Engineer: The target is an anti-anti-sigma factor from Paraoerskovia marina: MKRVHYLGSRPGIVLREREGESVVELWGEIDISLRAEAGEVMSDAVERGLPVVLDTRKVAFMDSTGIAFLVQFVTLGRERGFSVALPDPPAAVVDVLEIVGVQGLFATGPRVIRRQSA

The starting design is an 83-residue minibinder: SSSLKELVKKLDEISGKINEKFKAIENMDDEELEELLEELKKELKGISKEELKKFIKLYVKKFERRGNPKVKEKVMKILDFIN

Here is the predicted structure of the unmutated complex.
Amino acid sequence: MKRVHYLGSRPGIVLREREGESVVELWGEIDISLRAEAGEVMSDAVERGLPVVLDTRKVAFMDSTGIAFLVQFVTLGRERGFSVALPDPPAAVVDVLEIVGVQGLFATGPRVIRRQSA
Amino acid sequence: SSSLKELVKKLDEISGKINEKFKAIENMDDEELEELLEELKKELKGISKEELKKFIKLYVKKFERRGNPKVKEKVMKILDFIN
């Protein structure tokens, strides 16, 4: 058996069930290799019908396919009636959001809504 | 919405085209790299020079993480050709 040197953990996407919400955790390098896993998580999130939190804090790299996964969650939320939040994305995610021009899809997060006078 | 579905399709297209074109890049000479760039521009109709640079720089970061300096070198040459 050959010895494989890992320079980091394998990338992933999973749904963590929490009371009152679905936490979708993404980590590592997010690209097309995660399409099947992302589809399973999306299906699970739809079945639960609870608010979704996209936890991207451990994402090290995201290409435009990775952003497409995040946008698909928003699309599903609008179609199925659950909210989707993307709190505190790391620079790797923010950069791609800016390139694609979709920061506004996620700008309705808790920080914008939590203005003092509201 | 149909506009969000179209955006998802565009995002998949950009990633797919870059990954496809860059599969064999480490063995390309400068002329082959220039031809690859022109094919990429043609296939990604409507992408601005600045958008293309940003997506290619994101691809460079992938190889920085994996320690593949030969592919990184070739991708950096493509960035120079975009000027």
């Amino acid at each position: 058996m050959k010895r494989v040197h890992y320079l980091g953990s394998r990338p992933g996407i999973v749904l963590r069930e929490r009371e009152g919400e679905s936490v979708v955790e993404l980590w590592g390098e997010i690209d097309i290799s995660l399409r099947a896993e992302a589809g399973e998580v999306m299906s699970d999130a739809v079945e639960r019908g609870l608010p979704v939190v996209l936890d991207t804090r451990k994402v090290a790299f995201m290409d435009s396919t990775g952003i497409a996964f995040l946008v698909q969650f928003v699309t599903l939320g609008r179609e199925r009636g659950f909210s989707v939040a993307l709190p505190d994305p790391p620079a790797a995610v923010v950069d791609v959001l800016e390139i694609v021009g979709v920061q506004g899809l996620f700008a309705t997060g808790p920080r914008v809504i939590r203005r003092q006078s509201a | 919405s149909s506009s969000l579905k179209e955006l998802v399709k565009k995002l998949d297209e950009i990633s797919g085209k870059i990954n496809e074109k860059f599969k064999a890049i480490e063995n390309m000479d400068d002329e082959e790299l220039e031809e690859l760039l022109e094919e990429l521009k043609k296939e990604l109709k409507g992408i601005s020079k600045e958008e293309l640079k940003k997506f290619i720089k994101l691809y460079v970061k992938k190889f920085e993480r994996r320690g593949n300096p030969k592919v990184k070198e070739k991708v950096m040459k493509i960035l120079d050709f975009i000027n």

How does it sit?

Analyst: All structures and outcomes here are computed predictions, not measurements. On binder helix 1, Leu4, Val8 and Leu11 cover a largely nonpolar target patch including Ile67, Val71, Val100 and Leu105, while binder Asp12 and Ser15 make polar contacts. On helix 3, Phe55 and Leu58 rest against target Ile99, Lys62 lies on target Phe61, and Arg65 and Arg66 pair with target Glu29.

Engineer: That design is the current lead. Does a candidate with the binder substitutions L11V, N19A and F55M improve binding?

Analyst: No, predicted binding declines sharply. Binder Leu11 fits among target Ser64, Ile67, Ala68 and Val100, with binder Phe55 sharing that patch, while binder Asn19 only grazes target Asp63. The candidate has no reliable pose, but shorter valine and flexible methionine may fill the patch poorly.

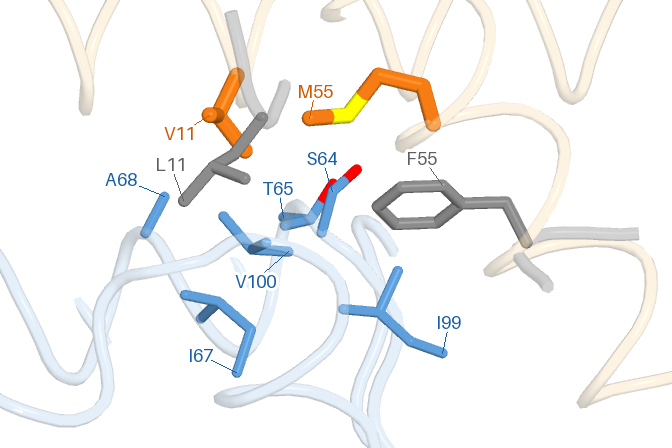
L11V and F55M, old side chains gray and new ones orange, appear with target Ser64, Ile67, Ile99 and Val100 in blue. The close-ups each come from a single predicted structure, whose polar contacts are dashed; a bond that most other predictions lack is treated as absent in the text.

Engineer: How does the V8I, S15G and F55L candidate compare?

Analyst: It is predicted to bind more weakly, and its placement is uncertain. Isoleucine adds bulk where binder Val8 meets target Val71 and Gln72. Glycine lacks the hydroxyl that bonds to target Asp63 and Thr65, and leucine replaces an aromatic ring. Their effects cannot be separated.

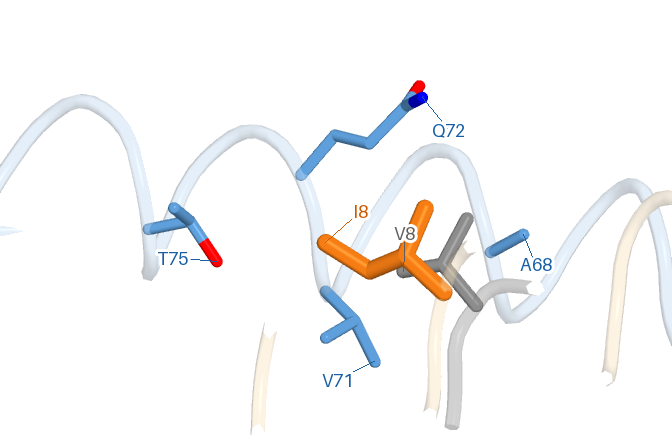
V8I is shown beside target Ala68, Val71, Gln72 and Thr75.

Engineer: Do L7M, F55I and L58A compromise binding?

Analyst: Yes, severely, in the prediction. Binder Leu7 hardly reaches the target, but Phe55 and Leu58 together cover target Val96, Ile99 and Val100. No dependable pose emerges, though shrinking both plausibly leaves that greasy surface exposed.

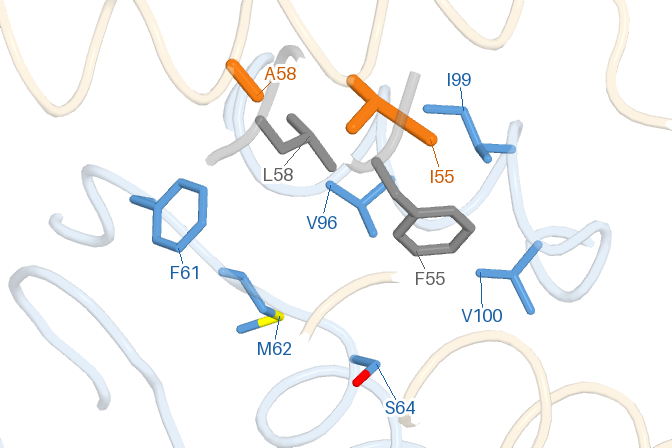
L58A and F55I are shown with target Phe61, Val96, Ile99 and Val100.

Engineer: Would V8W, S15N and K62Y help or hurt?

Analyst: They are predicted to hurt badly. Binder Val8 sits against target Val71, Ser15 against target Ser64, and Lys62 against target Phe61. Each replacement is bulkier, so crowding is possible, but the new contacts are unresolved.

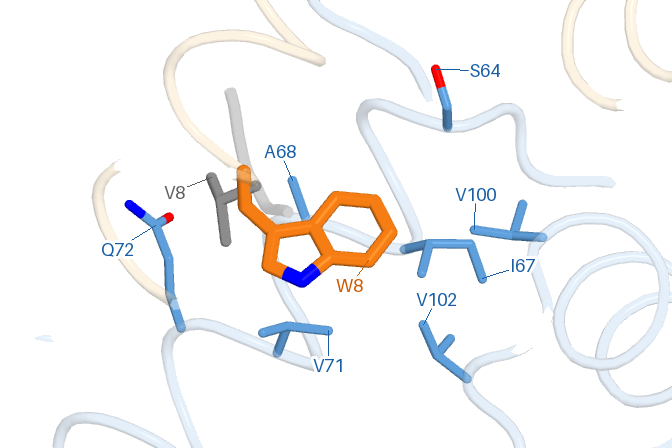
V8W appears among target Ile67, Ala68, Val71 and Gln72.

Engineer: Does the V8T, F55L and R65L candidate retain, exceed or fall short of the current lead's binding?

Analyst: It falls far short in the model, with no settled pose. Threonine brings a hydroxyl to a packing position, binder Phe55 loses its ring, and leucine cannot reproduce Arg65's salt bridge to target Glu29. Any of these could contribute.

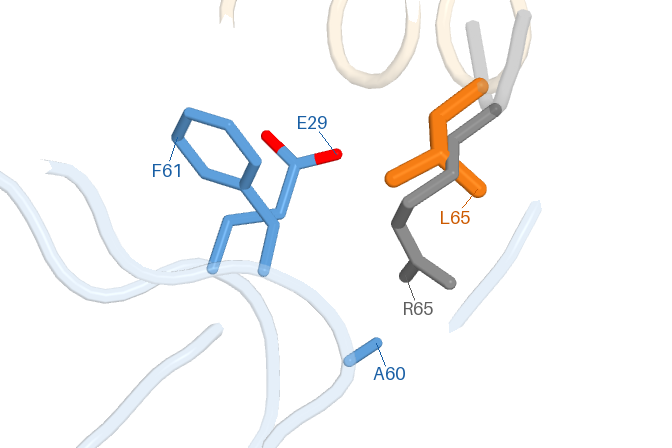
R65L, overlaid on the earlier design's pose, is shown with target Glu29, Ala60 and Phe61.

Engineer: Do V8I and R65E undermine what the current lead does well?

Analyst: Yes, they weaken predicted binding. The new arrangement is unclear, but glutamate replaces a positive partner of target Glu29 with a negative one. Repulsion seems plausible, although the added bulk at binder position 8 is not excluded.

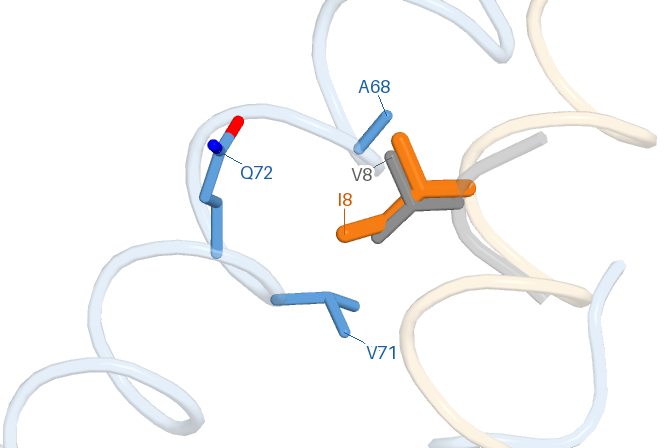
V8I is drawn with target Ala68, Val71 and Gln72.

Engineer: Is binding improved with L11F, D12E and I14F?

Analyst: No, it is expected to decline. Phenylalanine may overfill binder Leu11's site, and longer glutamate may disturb Asp12's bonds to target Arg35 and Thr65. Binder Ile14 only brushes target Ser64. Without a trustworthy pose, these remain guesses.

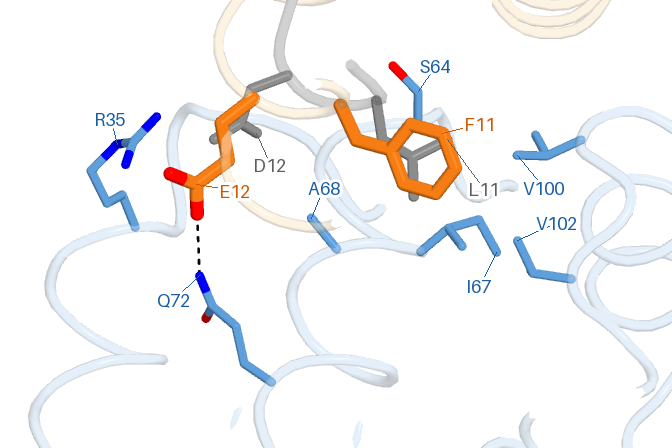
L11F and D12E appear with target Arg35, Ser64, Ile67 and Val100.

Engineer: How does a candidate with D12M and L58V bind by comparison?

Analyst: It is predicted to bind more tightly and becomes the current lead. Binder position 12 trades a salt bridge to target Arg35 and a hydrogen bond to Thr65 for packing against both, plus target Ala68 and Phe69. That suggests the site suits a flexible nonpolar chain. Binder Val58 keeps target Val96 and Ile99 and adds Asp63. Binder Ser1 and Lys61 also gain contacts, and neither substitution earns the credit alone.

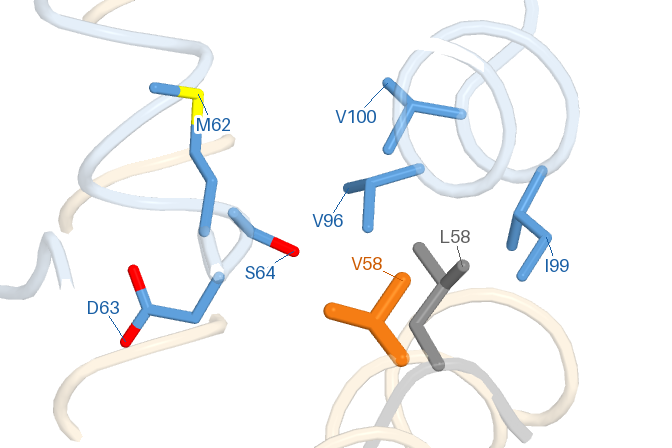
L58V, with the old binder overlaid on the new pose, is shown near target Asp63, Val96 and Ile99.

Engineer: With both carried forward, do L7F and V58F compromise binding?

Analyst: Yes, predicted binding drops steeply. Binder Phe7 keeps target Val71 and adds Val100 and Val102, while binder Phe58 adds target Ser64 and Val100. However, binder Leu4, Ser15 and Lys61 lose their packing against target Thr75, Ser64 and Ile99, respectively. The rings may gain their contacts by displacing neighbours.

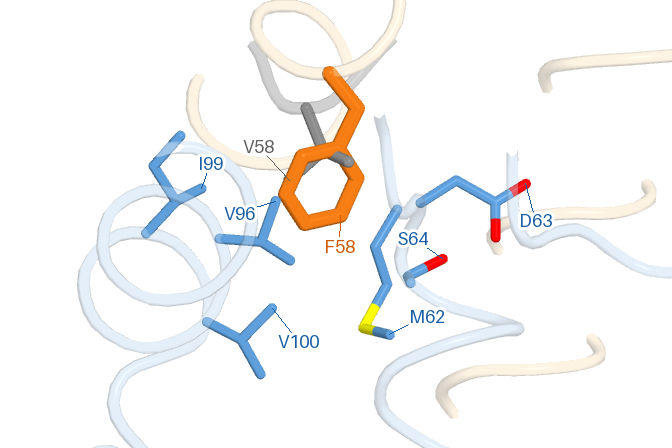
V58F is shown with target Asp63, Ser64, Val96, Ile99 and Val100.

Engineer: Would S15G, K62R and N68E help or hurt?

Analyst: They help greatly in the prediction, making this the current lead. Binder Arg62 keeps lysine's contact with target Phe61 and adds salt bridges to Glu29 and Asp31, a pair well suited to arginine's broad charged tip. Binder Gly15 gives up serine's hydrogen bond to target Thr65 but bonds to Ser64 through the backbone, perhaps allowing a closer approach. Binder Leu11 and Met12 gain contacts while Ser1, Leu4 and Leu7 lose some. Binder loop position 68 has no stable contact before or after. The gain belongs to the set.

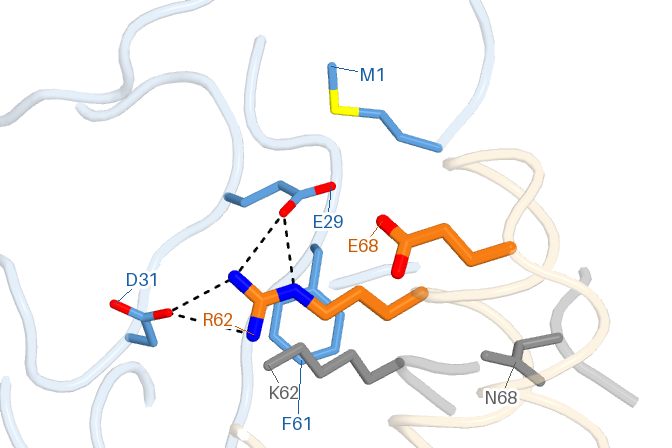
K62R and N68E are shown with target Glu29, Asp31 and Phe61.

Engineer: Does a candidate adding E51Q and K54R retain, exceed or fall short of that binding?

Analyst: It falls far short, as modelled. Binder Lys54 lies against target Ile99, whereas Arg54 instead pairs with target Asp95 and Glu98. Binder position 51 goes from no lasting contact to a faint one. Binder Phe55 loses target Ser64 and Val100, and binder Leu4 loses target Val71, so the new salt bridges may come at the expense of packing.

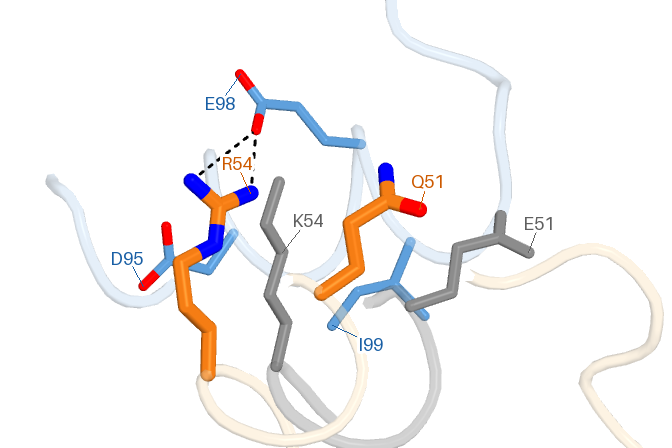
K54R and E51Q, with the old binder overlaid on the new pose, appear beside target Asp95, Glu98 and Ile99.

Engineer: Do V8I, N19S and E51Q undermine the current lead?

Analyst: No, predicted binding keeps pace, and the lead stays. Binder Ile8 meets target Val71 and Gln72 as valine does. Binder Ser19 loosens asparagine's contact with target Ile32, and binder Gln51 skims target Ile99. This hints that the earlier V8I candidates suffer from their other substitutions, although the background differs.

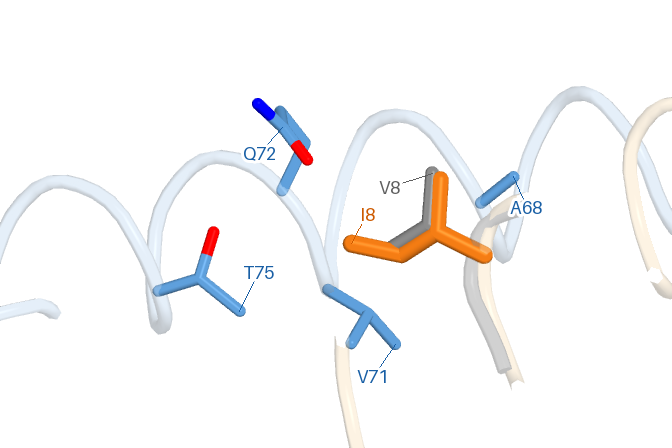
V8I appears next to target Ala68, Val71, Gln72 and Thr75.

Engineer: Is binding improved with L11D and R62L?

Analyst: No, predicted binding declines sharply, and the candidate cannot be placed reliably. Aspartate would put charge where binder Leu11 meets target Ile67, Ala68 and Val100, and leucine cannot form binder Arg62's salt bridges. Either could explain the loss.

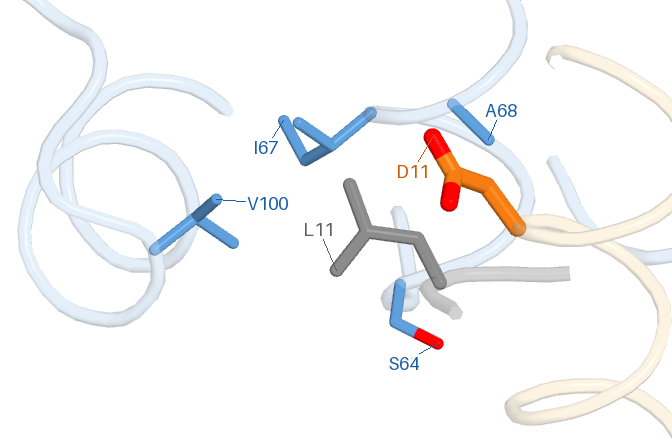
L11D, overlaid on the earlier design's pose, is shown with target Ser64, Ile67, Ala68 and Val100.

Engineer: How does a candidate with K54R and I82M compare with the current lead?

Analyst: It is predicted to bind about as well, and neither substitution is kept. Here binder Arg54 stays against target Ile99 as lysine does, and binder position 82, on helix 4, has no lasting contact before or after. Arginine at 54 therefore seems tolerable when that packing survives.

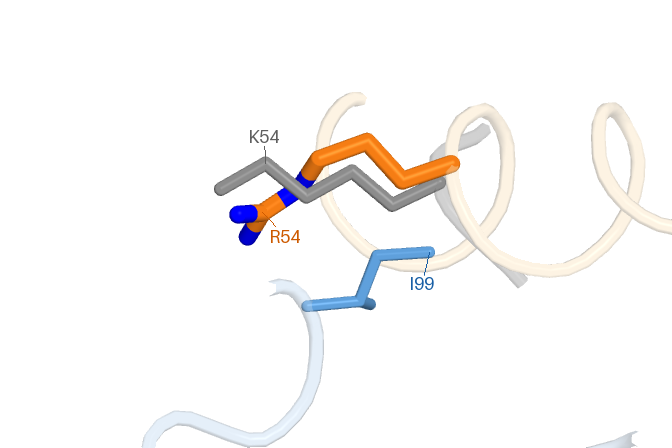
K54R is shown beside target Ile99.

Engineer: Do N19S, N27E and E51Q compromise binding?

Analyst: No, the candidate roughly matches the current lead in the prediction and is not adopted. Binder Ser19 again only grazes target Ile32, binder Gln51 brushes target Ile99, and binder position 27 has no stable contact either way. Since E51Q and K54R are each tolerated in other company, the drop when they come together is hard to pin on either.

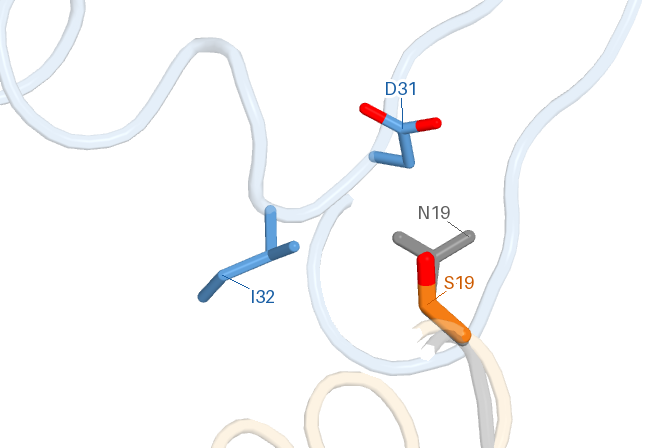
N19S is shown with target Asp31 and Ile32.

Engineer: Would L11N, V58E and E68Q help or hurt?

Analyst: They are expected to hurt greatly, and no credible pose results. Binder Leu11 and Val58, the latter now against target Phe61, become polar or charged, which probably suits those nonpolar surfaces poorly. Binder Glu68 has no steady contact to lose.

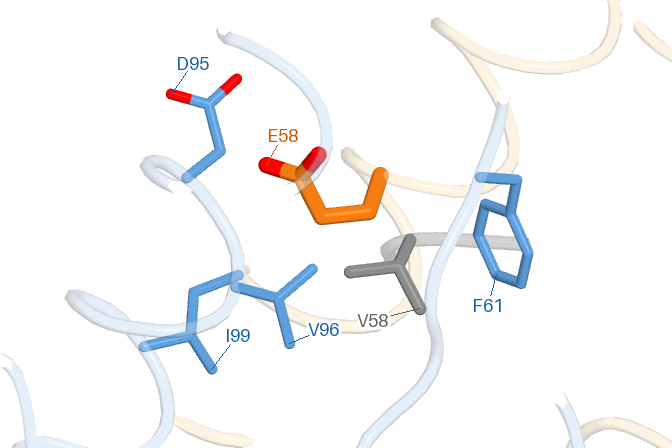
V58E appears with target Phe61, Asp95, Val96 and Ile99.

Engineer: Which design is best overall?

Analyst: The one carrying D12M, S15G, L58V, K62R and N68E, with a confidently modelled interface and far better predicted binding than the start: SSSLKELVKKLMEIGGKINEKFKAIENMDDEELEELLEELKKELKGISKEELKKFIKVYVKRFERRGEPKVKEKVMKILDFIN

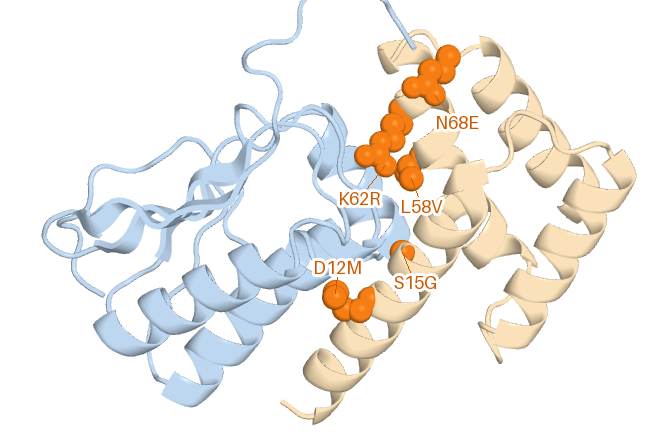
The final complex shows the target in pale blue and the binder in pale orange, with side chains that differ from the start as orange spheres.

Engineer: What does this target want from a binder?

Analyst: The predictions favor a nonpolar centre of moderate bulk. Binder Leu4, Val8 and Leu11 cover the patch around target Val71 and Val100, binder Met12 reaches target Ile32 and Phe69, and binder Gly15 bonds to target Ser64. On binder helix 3, they favor Phe55 against target Ile99 and Val100, a long chain at 54 lying on Ile99, and valine or leucine at 58. At the acidic edge they favor positive charge, with binder Arg62, Arg65 and Arg66 pairing with target Glu29, and Arg62 also with target Asp31.

Candidates fare worse with new aromatic rings at binder positions 7, 8, 11 or 58, polar residues at 11 or 58, a replacement for Phe55, or lost positive charge at 62 or 65. Those substitutions all come in combinations, so each warning is an inference.